Biochemist: The target is a putative acetyltransferase from Gammaproteobacteria.

Target sequence: MSPIREAVKSDLNGIVETSRSLGYPMREITDVENDLAELIRSERDRLWVFTVDAAVVGWLHAYVSIRAASTAFVEICGLAVHPEHQRQGIGSALASHASDWSAEKGLKLRVRCSSVREDTHELYRKQGFSTVKTQLVFDKNL

Starting minibinder: SKEYLKLAKKFAKEILKEGKGVKKYKSFYSKVMKELSKNGVELTSKEVSKVYLMLLSMYEEWKAKN

The two are predicted to dock like this:
Amino acid sequence: MSPIREAVKSDLNGIVETSRSLGYPMREITDVENDLAELIRSERDRLWVFTVDAAVVGWLHAYVSIRAASTAFVEICGLAVHPEHQRQGIGSALASHASDWSAEKGLKLRVRCSSVREDTHELYRKQGFSTVKTQLVFDKNL
Amino acid sequence: SKEYLKLAKKFAKEILKEGKGVKKYKSFYSKVMKELSKNGVELTSKEVSKVYLMLLSMYEEWKAKN
């Protein structure tokens, strides 16, 4: 039996609790529930959980980014490990699992992370990622 | 007791030395877990997590050298 599996709807509260460690805002629970259900149904998304004693203590979200002009890639767009379980290799295990999924698809793997998250940068470097560029993120309120 | 970790490490080293069925971590992990089961080792969820993480660390070190 593996401690890493695809998320199910009953993981909702565990995913929300674990997400506090990244400073994710508190959202209305019904909105989070709806988004989780959509991610679980999506053929392009994967949401994996790491469990200890039946509790969700980490998660990773990745998806296939299809591009009009360039080769598709898998993107890690979220990774969280509960503070009480950090520095035990859980984040690396989730990233390794995403790498295997990306390799099975024949796609490269990309991650974007905040320039100030040094612990996250070191995790990805250890996993064989290299910095390729930095980007500005622009929002437009509508 | 940490006896299950020592046994898992022993099987992992033997399996990696033989080098069969280890192209993917999932296959390597399954082989080690099968050997533990054959030897009557039953693991709690917490112990499974510790074995998983230890074996992944060993596998990635091995893969970097081979």
């Amino acid at each position: 039996m593996s401690p890493i599996r695809e998320a199910v709807k009953s993981d909702l509260n565990g995913i929300v609790e674990t997400s506090r460690s990244l400073g994710y805002p508190m959202r209305e629970i019904t909105d989070v529930e709806n988004d989780l259900a959509e991610l679980i149904r999506s053929e392009r998304d994967r949401l994996w959980v790491f469990t200890v004693d039946a509790a969700v203590v980490g998660w990773l979200h990745a998806y296939v980014s299809i591009r009009a002009a360039s080769t598709a890639f898998v993107e890690i767009c979220g990774l969280a490990v509960h503070p009480e379980h950090q520095r035990q290799g859980i984040g690396s295990a989730l990233a390794s699992h995403a790498s295997d999924w990306s390799a099975e698809k024949g796609l490269k793997l990309r991650v974007r992370c905040s320039s100030v998250r040094e612990d996250t940068h070191e995790l990805y470097r250890k996993q064989g990622f290299s910095t390729v560029k930095t980007q500005l993120v622009f929002d437009k309120n509508l | 007791s940490k006896e299950y970790l020592k046994l898992a490490k022993k099987f992992a080293k033997e399996i990696l030395k033989e080098g069969k069925g280890v192209k993917k971590y999932k296959s390597f992990y399954s082989k080690v877990m099968k050997e533990l089961s054959k030897n009557g080792v039953e693991l709690t969820s917490k112990e499974v997590s510790k074995v998983y993480l230890m074996l992944l660390s060993m596998y990635e070190e091995w893969k970097a050298k081979n």

Structural biologist: Every structure and binding effect here is computed rather than measured.

Biochemist: Binder Leu56 rests against target Ala93 and Ser96. Which way does L56N shift affinity?

Structural biologist: Upward, by prediction, so this variant becomes the reference for further swaps. Asn56 keeps the Ala93 contact, and binder Leu53 gains one with target Gln88. A polar side chain may suit this partly polar helix surface.

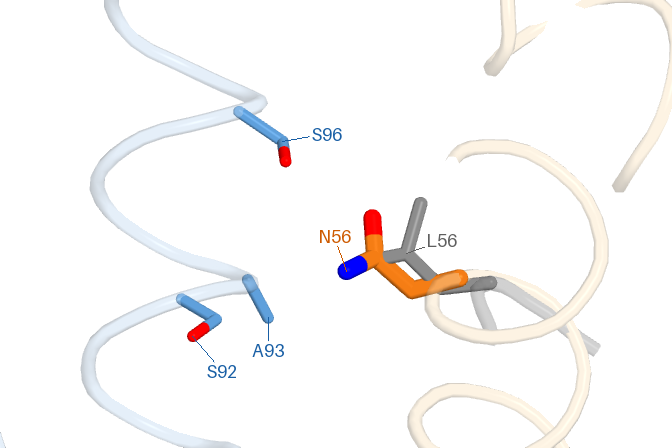
L56N near target Ser92, Ala93 and Ser96, with the old side chain gray, the new one orange and target residues blue. Here and below, any dashes link polar atoms that lie close in one sampled model; the text counts only contacts that most of the models share.

Biochemist: Binder Ser45 hydrogen-bonds to the backbone of target Asp53. Does S45L weaken or strengthen the association?

Structural biologist: It weakens it in the model. Leu45 touches target Met1 instead, and the lost hydrogen bond probably outweighs new contacts elsewhere with target Asp100.

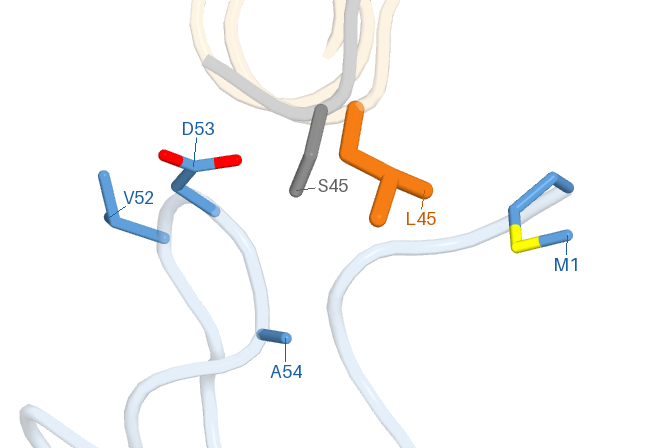
S45L near target Met1 and Asp53.

Biochemist: Binder Tyr29 hydrogen-bonds to target Met1's backbone and touches Ser2. Would you keep Y29L?

Structural biologist: Drop it; predicted binding suffers badly. Leu29 makes no lasting contact, despite gains by its neighbors. It presumably lacks the reach and the hydroxyl to hold the target's N-terminus.

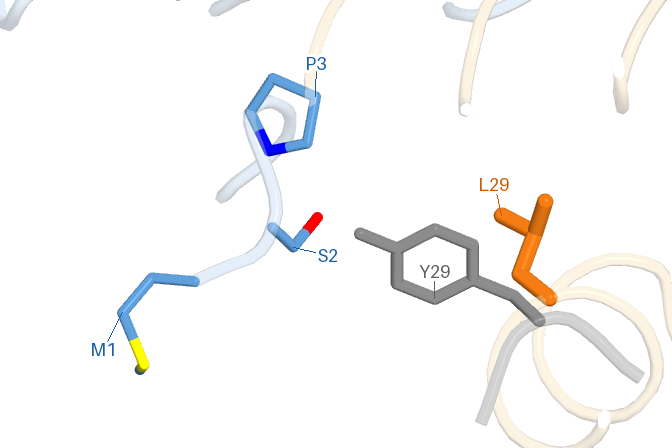
Y29L near target Met1, Ser2 and Pro3.

Biochemist: Lys24, in a binder loop, forms a salt bridge with target Glu104. What is the impact of K24N?

Structural biologist: Computed binding is about the same, so the reference stands. Asn24 touches target Asp100, which also gains a hydrogen bond from binder Lys26's backbone, perhaps offsetting the lost bridge.

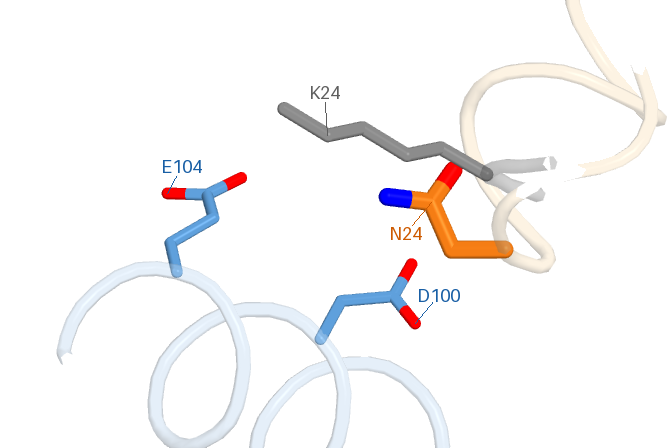
K24N near target Asp100 and Glu104.

Biochemist: Binder Glu60 hydrogen-bonds to target Ser96. Would E60D bind more weakly or more strongly than the reference?

Structural biologist: More weakly, the prediction says. Asp60 bonds to target Gln127 instead, possibly because it is too short to reach Ser96.

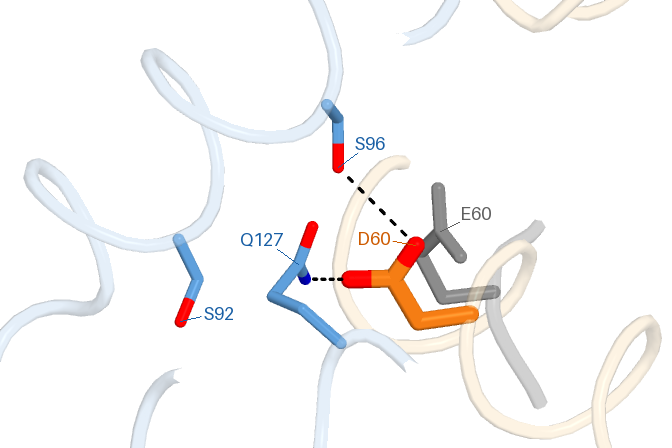
E60D near target Ser96 and Gln127.

Biochemist: In the binder's third helix, Tyr52 lies against target Pro3, Ile4 and Ala93, and Leu53 against target Phe50, Gln88, Gly89 and Ile90. Would you call Y52R+L53F a stronger or weaker binder?

Structural biologist: Far weaker, by prediction, with no reliable placement on the target. Charge and extra bulk may disrupt this largely nonpolar patch, but this variant cannot separate their effects.

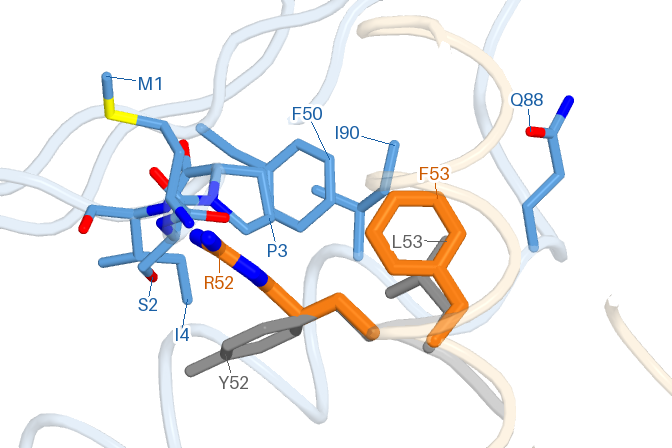
Y52R+L53F laid onto the reference pose, near target Pro3, Ile4, Phe50 and Ile90.

Biochemist: Binder Val48 only grazes target Met1 and Pro3. Which way does V48I move affinity?

Structural biologist: Neither way, as modelled, so Val48 stays. Ile48 skims the same residues, and its extra carbon apparently adds little.

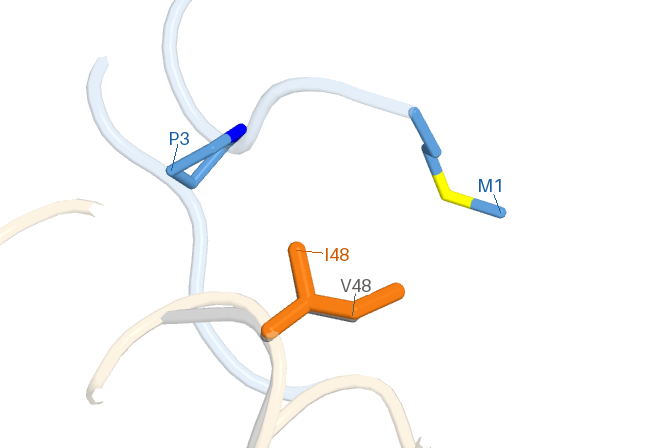
V48I near target Met1 and Pro3.

Biochemist: Does Y52W, enlarging the binder's ring against target Pro3, Ile4 and Ala93, weaken or strengthen the association?

Structural biologist: It greatly weakens predicted binding, and no convincing bound arrangement emerges. The indole may be too bulky for that space.

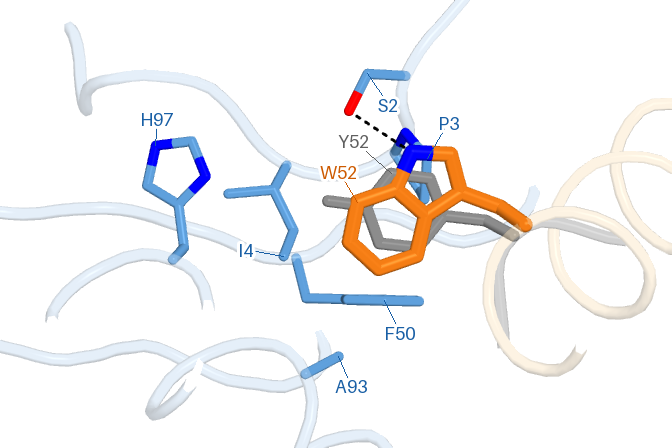
Y52W near target Pro3, Ile4 and Ala93.

Biochemist: Y52S puts a small hydroxyl side chain at that same site. Keep it or drop it?

Structural biologist: Drop it; computed binding falls sharply, and the binder's position becomes uncertain. A hydroxyl alone seemingly cannot replace the ring's packing.

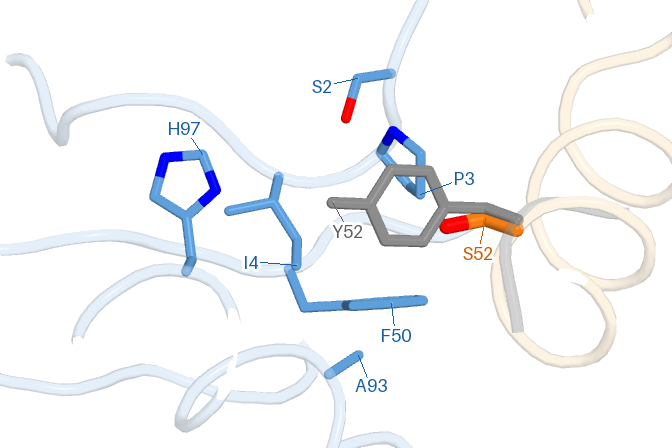
Y52S near target Pro3, Ile4 and Ala93.

Biochemist: Y52G+L53H changes the binder pair covering target Pro3, Ile4, Phe50 and Ile90. What happens to binding strength?

Structural biologist: It is predicted to drop steeply, leaving no trustworthy complex. Glycine removes the ring and histidine adds polarity, and either or both could be responsible.

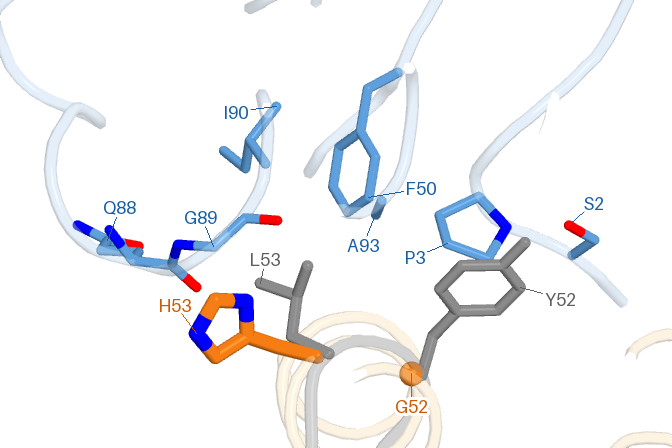
Y52G+L53H laid onto the reference pose, near target Pro3, Phe50 and Ile90.

Biochemist: Binder Ser45 and Glu60 hydrogen-bond to target Asp53 and Ser96, respectively. Would S45V+E60F bind more weakly or more strongly?

Structural biologist: Much more weakly in the model. Val45 merely brushes Asp53 and Phe60 finds no stable partner, although binder Lys46 gains a salt bridge to Asp53. Losing both hydrogen bonds is a plausible cause, with each swap's share unknown.

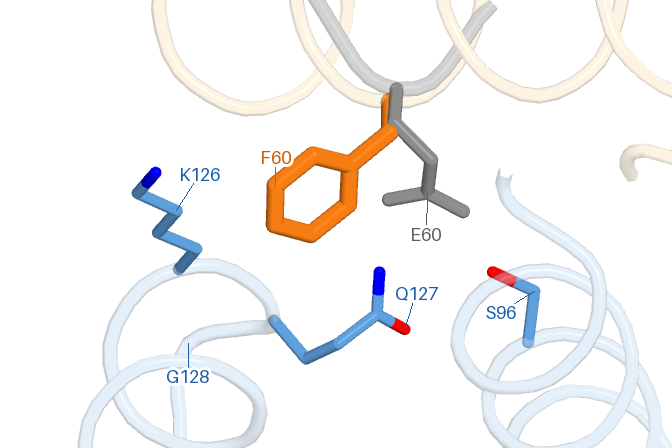
E60F near target Ser96 and Gln127.

Biochemist: Y52R alone replaces the ring against target Pro3, Ile4 and Ala93 while sparing binder Leu53. Is that a stronger or weaker binder?

Structural biologist: Far weaker, as computed, and it cannot be placed with confidence. Arginine does this without L53F, probably because a flexible, charged chain fits that nonpolar surface poorly.

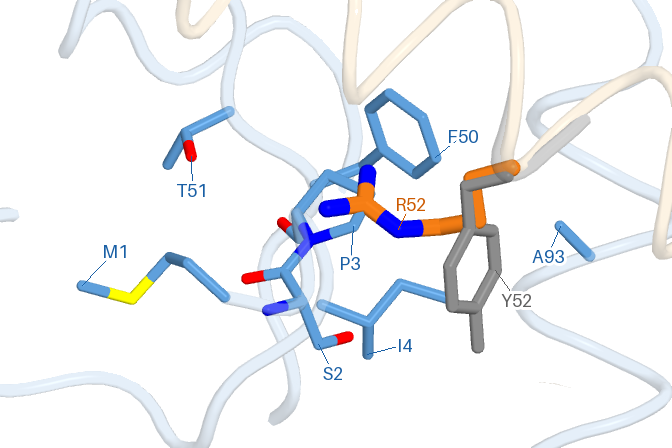
Y52R laid onto the reference pose, near target Pro3, Ile4 and Ala93.

Biochemist: Binder Lys26, in the second helix, has no lasting target contact, while Glu60 bonds to target Ser96. Which way does K26N+E60Q shift affinity?

Structural biologist: Predicted affinity rises, making this the new reference. Asn26 hydrogen-bonds to target His97 and Asp100, and its backbone also bonds to Asp100. Gln60 keeps the Ser96 bond and touches target Gln127, while binder Lys24 and Tyr25 gain packing. The added hydrogen bonds may explain the gain, but neither swap can be credited alone.

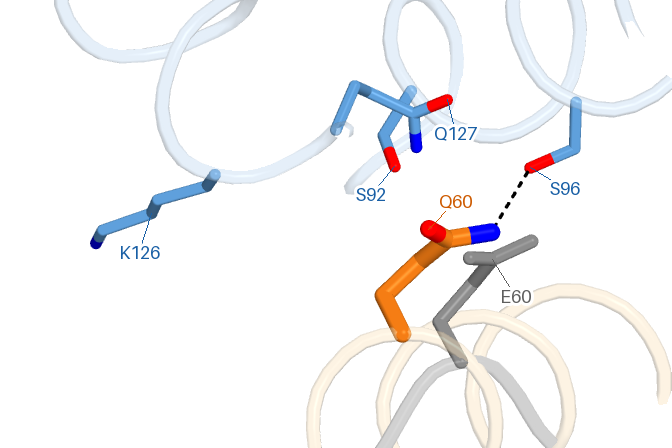
E60Q near target Ser96 and Gln127.

Biochemist: Binder Lys24 now lies along target Asp100 and Glu104, salt-bridging the latter. Does K24L weaken or strengthen the association?

Structural biologist: It strengthens it in the model, and this becomes the reference. Leu24 loses the bridge but still touches both residues. Packing against their carbon atoms may matter more than pairing charges near solvent.

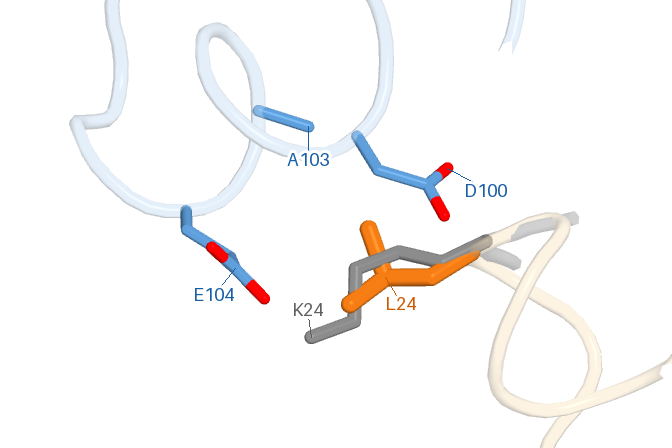
K24L near target Asp100, Ala103 and Glu104.

Biochemist: L24Q makes the side chain against target Asp100 and Glu104 polar. Would you keep it?

Structural biologist: Drop it; expected binding suffers. Gln24 touches Asp100 and bonds to its backbone but loses Glu104, and the bond apparently does not repay the lost packing.

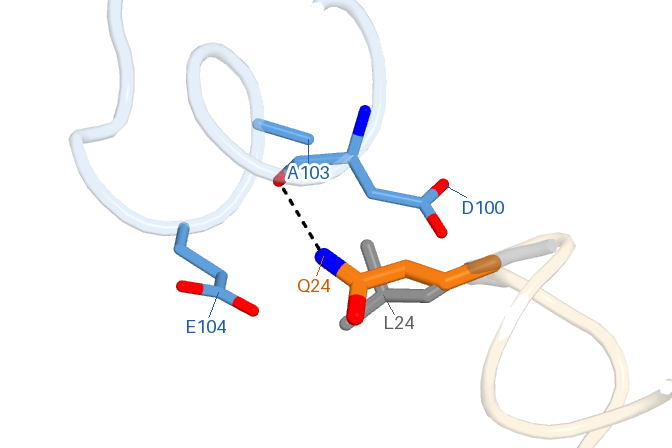
L24Q near target Asp100, Ala103 and Glu104.

Biochemist: Binder Leu53 nestles against target Phe50, Gly89 and Ile90. How does L53Q affect binding strength?

Structural biologist: Predicted strength decreases sharply. Gln53 retains only Phe50, suggesting that an amide is poorly suited to this hydrophobic patch.

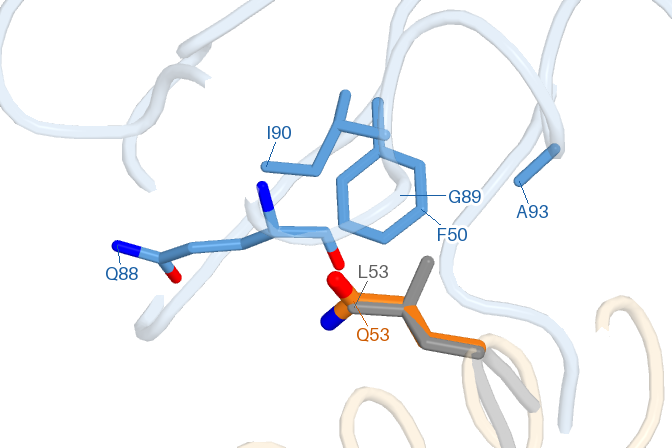
L53Q near target Phe50, Gly89 and Ile90.

Biochemist: With binder Leu24 spanning target Asp100 and Glu104, would L24N bind more weakly or more strongly?

Structural biologist: Much more weakly, by prediction. Asn24 touches only Asp100, probably giving up useful nonpolar packing. Asparagine roughly matches lysine in the earlier reference, but here it is being compared with leucine.

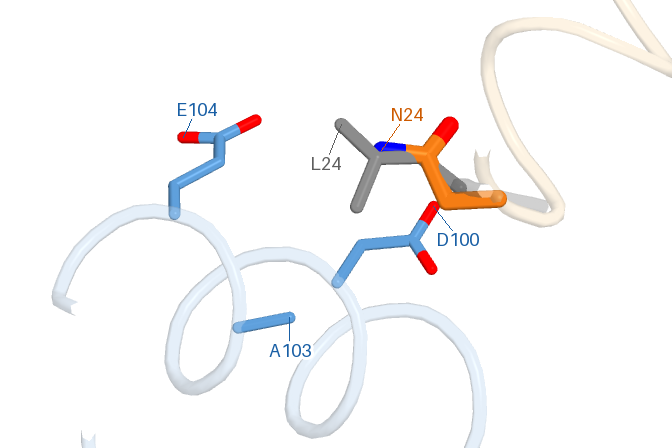
L24N near target Asp100, Ala103 and Glu104.

Biochemist: Binder Asn26 hydrogen-bonds to target His97 and Asp100. Would you call N26L stronger or weaker?

Structural biologist: Weaker, as modelled. Leu26 leans on His97 and keeps the backbone bond to Asp100, but the side-chain bonds disappear, which suggests that they contribute.

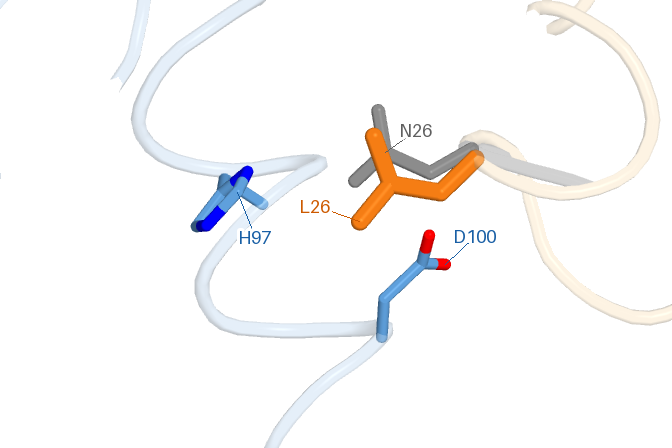
N26L near target His97 and Asp100.

Biochemist: Binder Tyr25 touches target Ser96, and its backbone bonds to target Asp100. Which way does Y25F shift affinity?

Structural biologist: Neither way in the prediction, so Tyr25 stays. Phe25 preserves both contacts, so the hydroxyl appears dispensable.

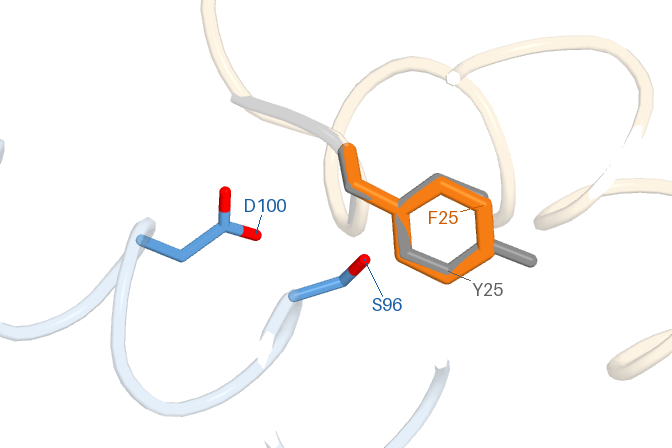
Y25F near target Ser96 and Asp100.

Biochemist: Which design comes out best overall?

Structural biologist: The one carrying K24L+K26N+L56N+E60Q, predicted to bind far better than the start. Its interface is modelled with confidence, and binder Asn56 now hydrogen-bonds to target Ser92 and Ser96.

Final sequence: SKEYLKLAKKFAKEILKEGKGVKLYNSFYSKVMKELSKNGVELTSKEVSKVYLMLNSMYQEWKAKN

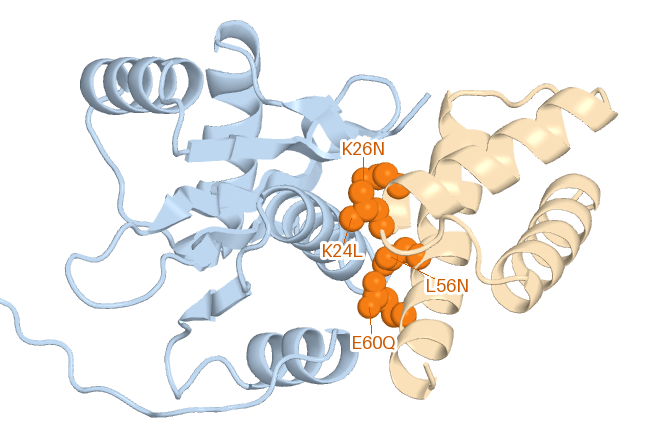
The whole final complex, with the target pale blue, the binder pale orange and side chains that differ from the start as orange spheres.

Biochemist: So what does this target want from a binder?

Structural biologist: The predictions favor a nonpolar center, with binder Tyr52 against target Pro3, Ile4 and Ala93, and binder Leu53 against target Phe50, Gly89 and Ile90. Around it they favor neutral hydrogen-bonding side chains: binder Tyr29 and Ser45 toward the target's backbone, and Asn26, Asn56 and Gln60 along the target helix bearing Ser96, His97 and Asp100. At binder position 24, leucine fares best of those tried, even though it faces acidic residues. Phenylalanine at 25 and isoleucine at 48 are tolerated without gain.

The predictions argue against replacing binder Tyr52, even with tryptophan, putting amides in place of Leu24 or Leu53, shortening position 60 to aspartate, or trading the hydrogen-bonding side chains at 26, 29 and 45 for leucine.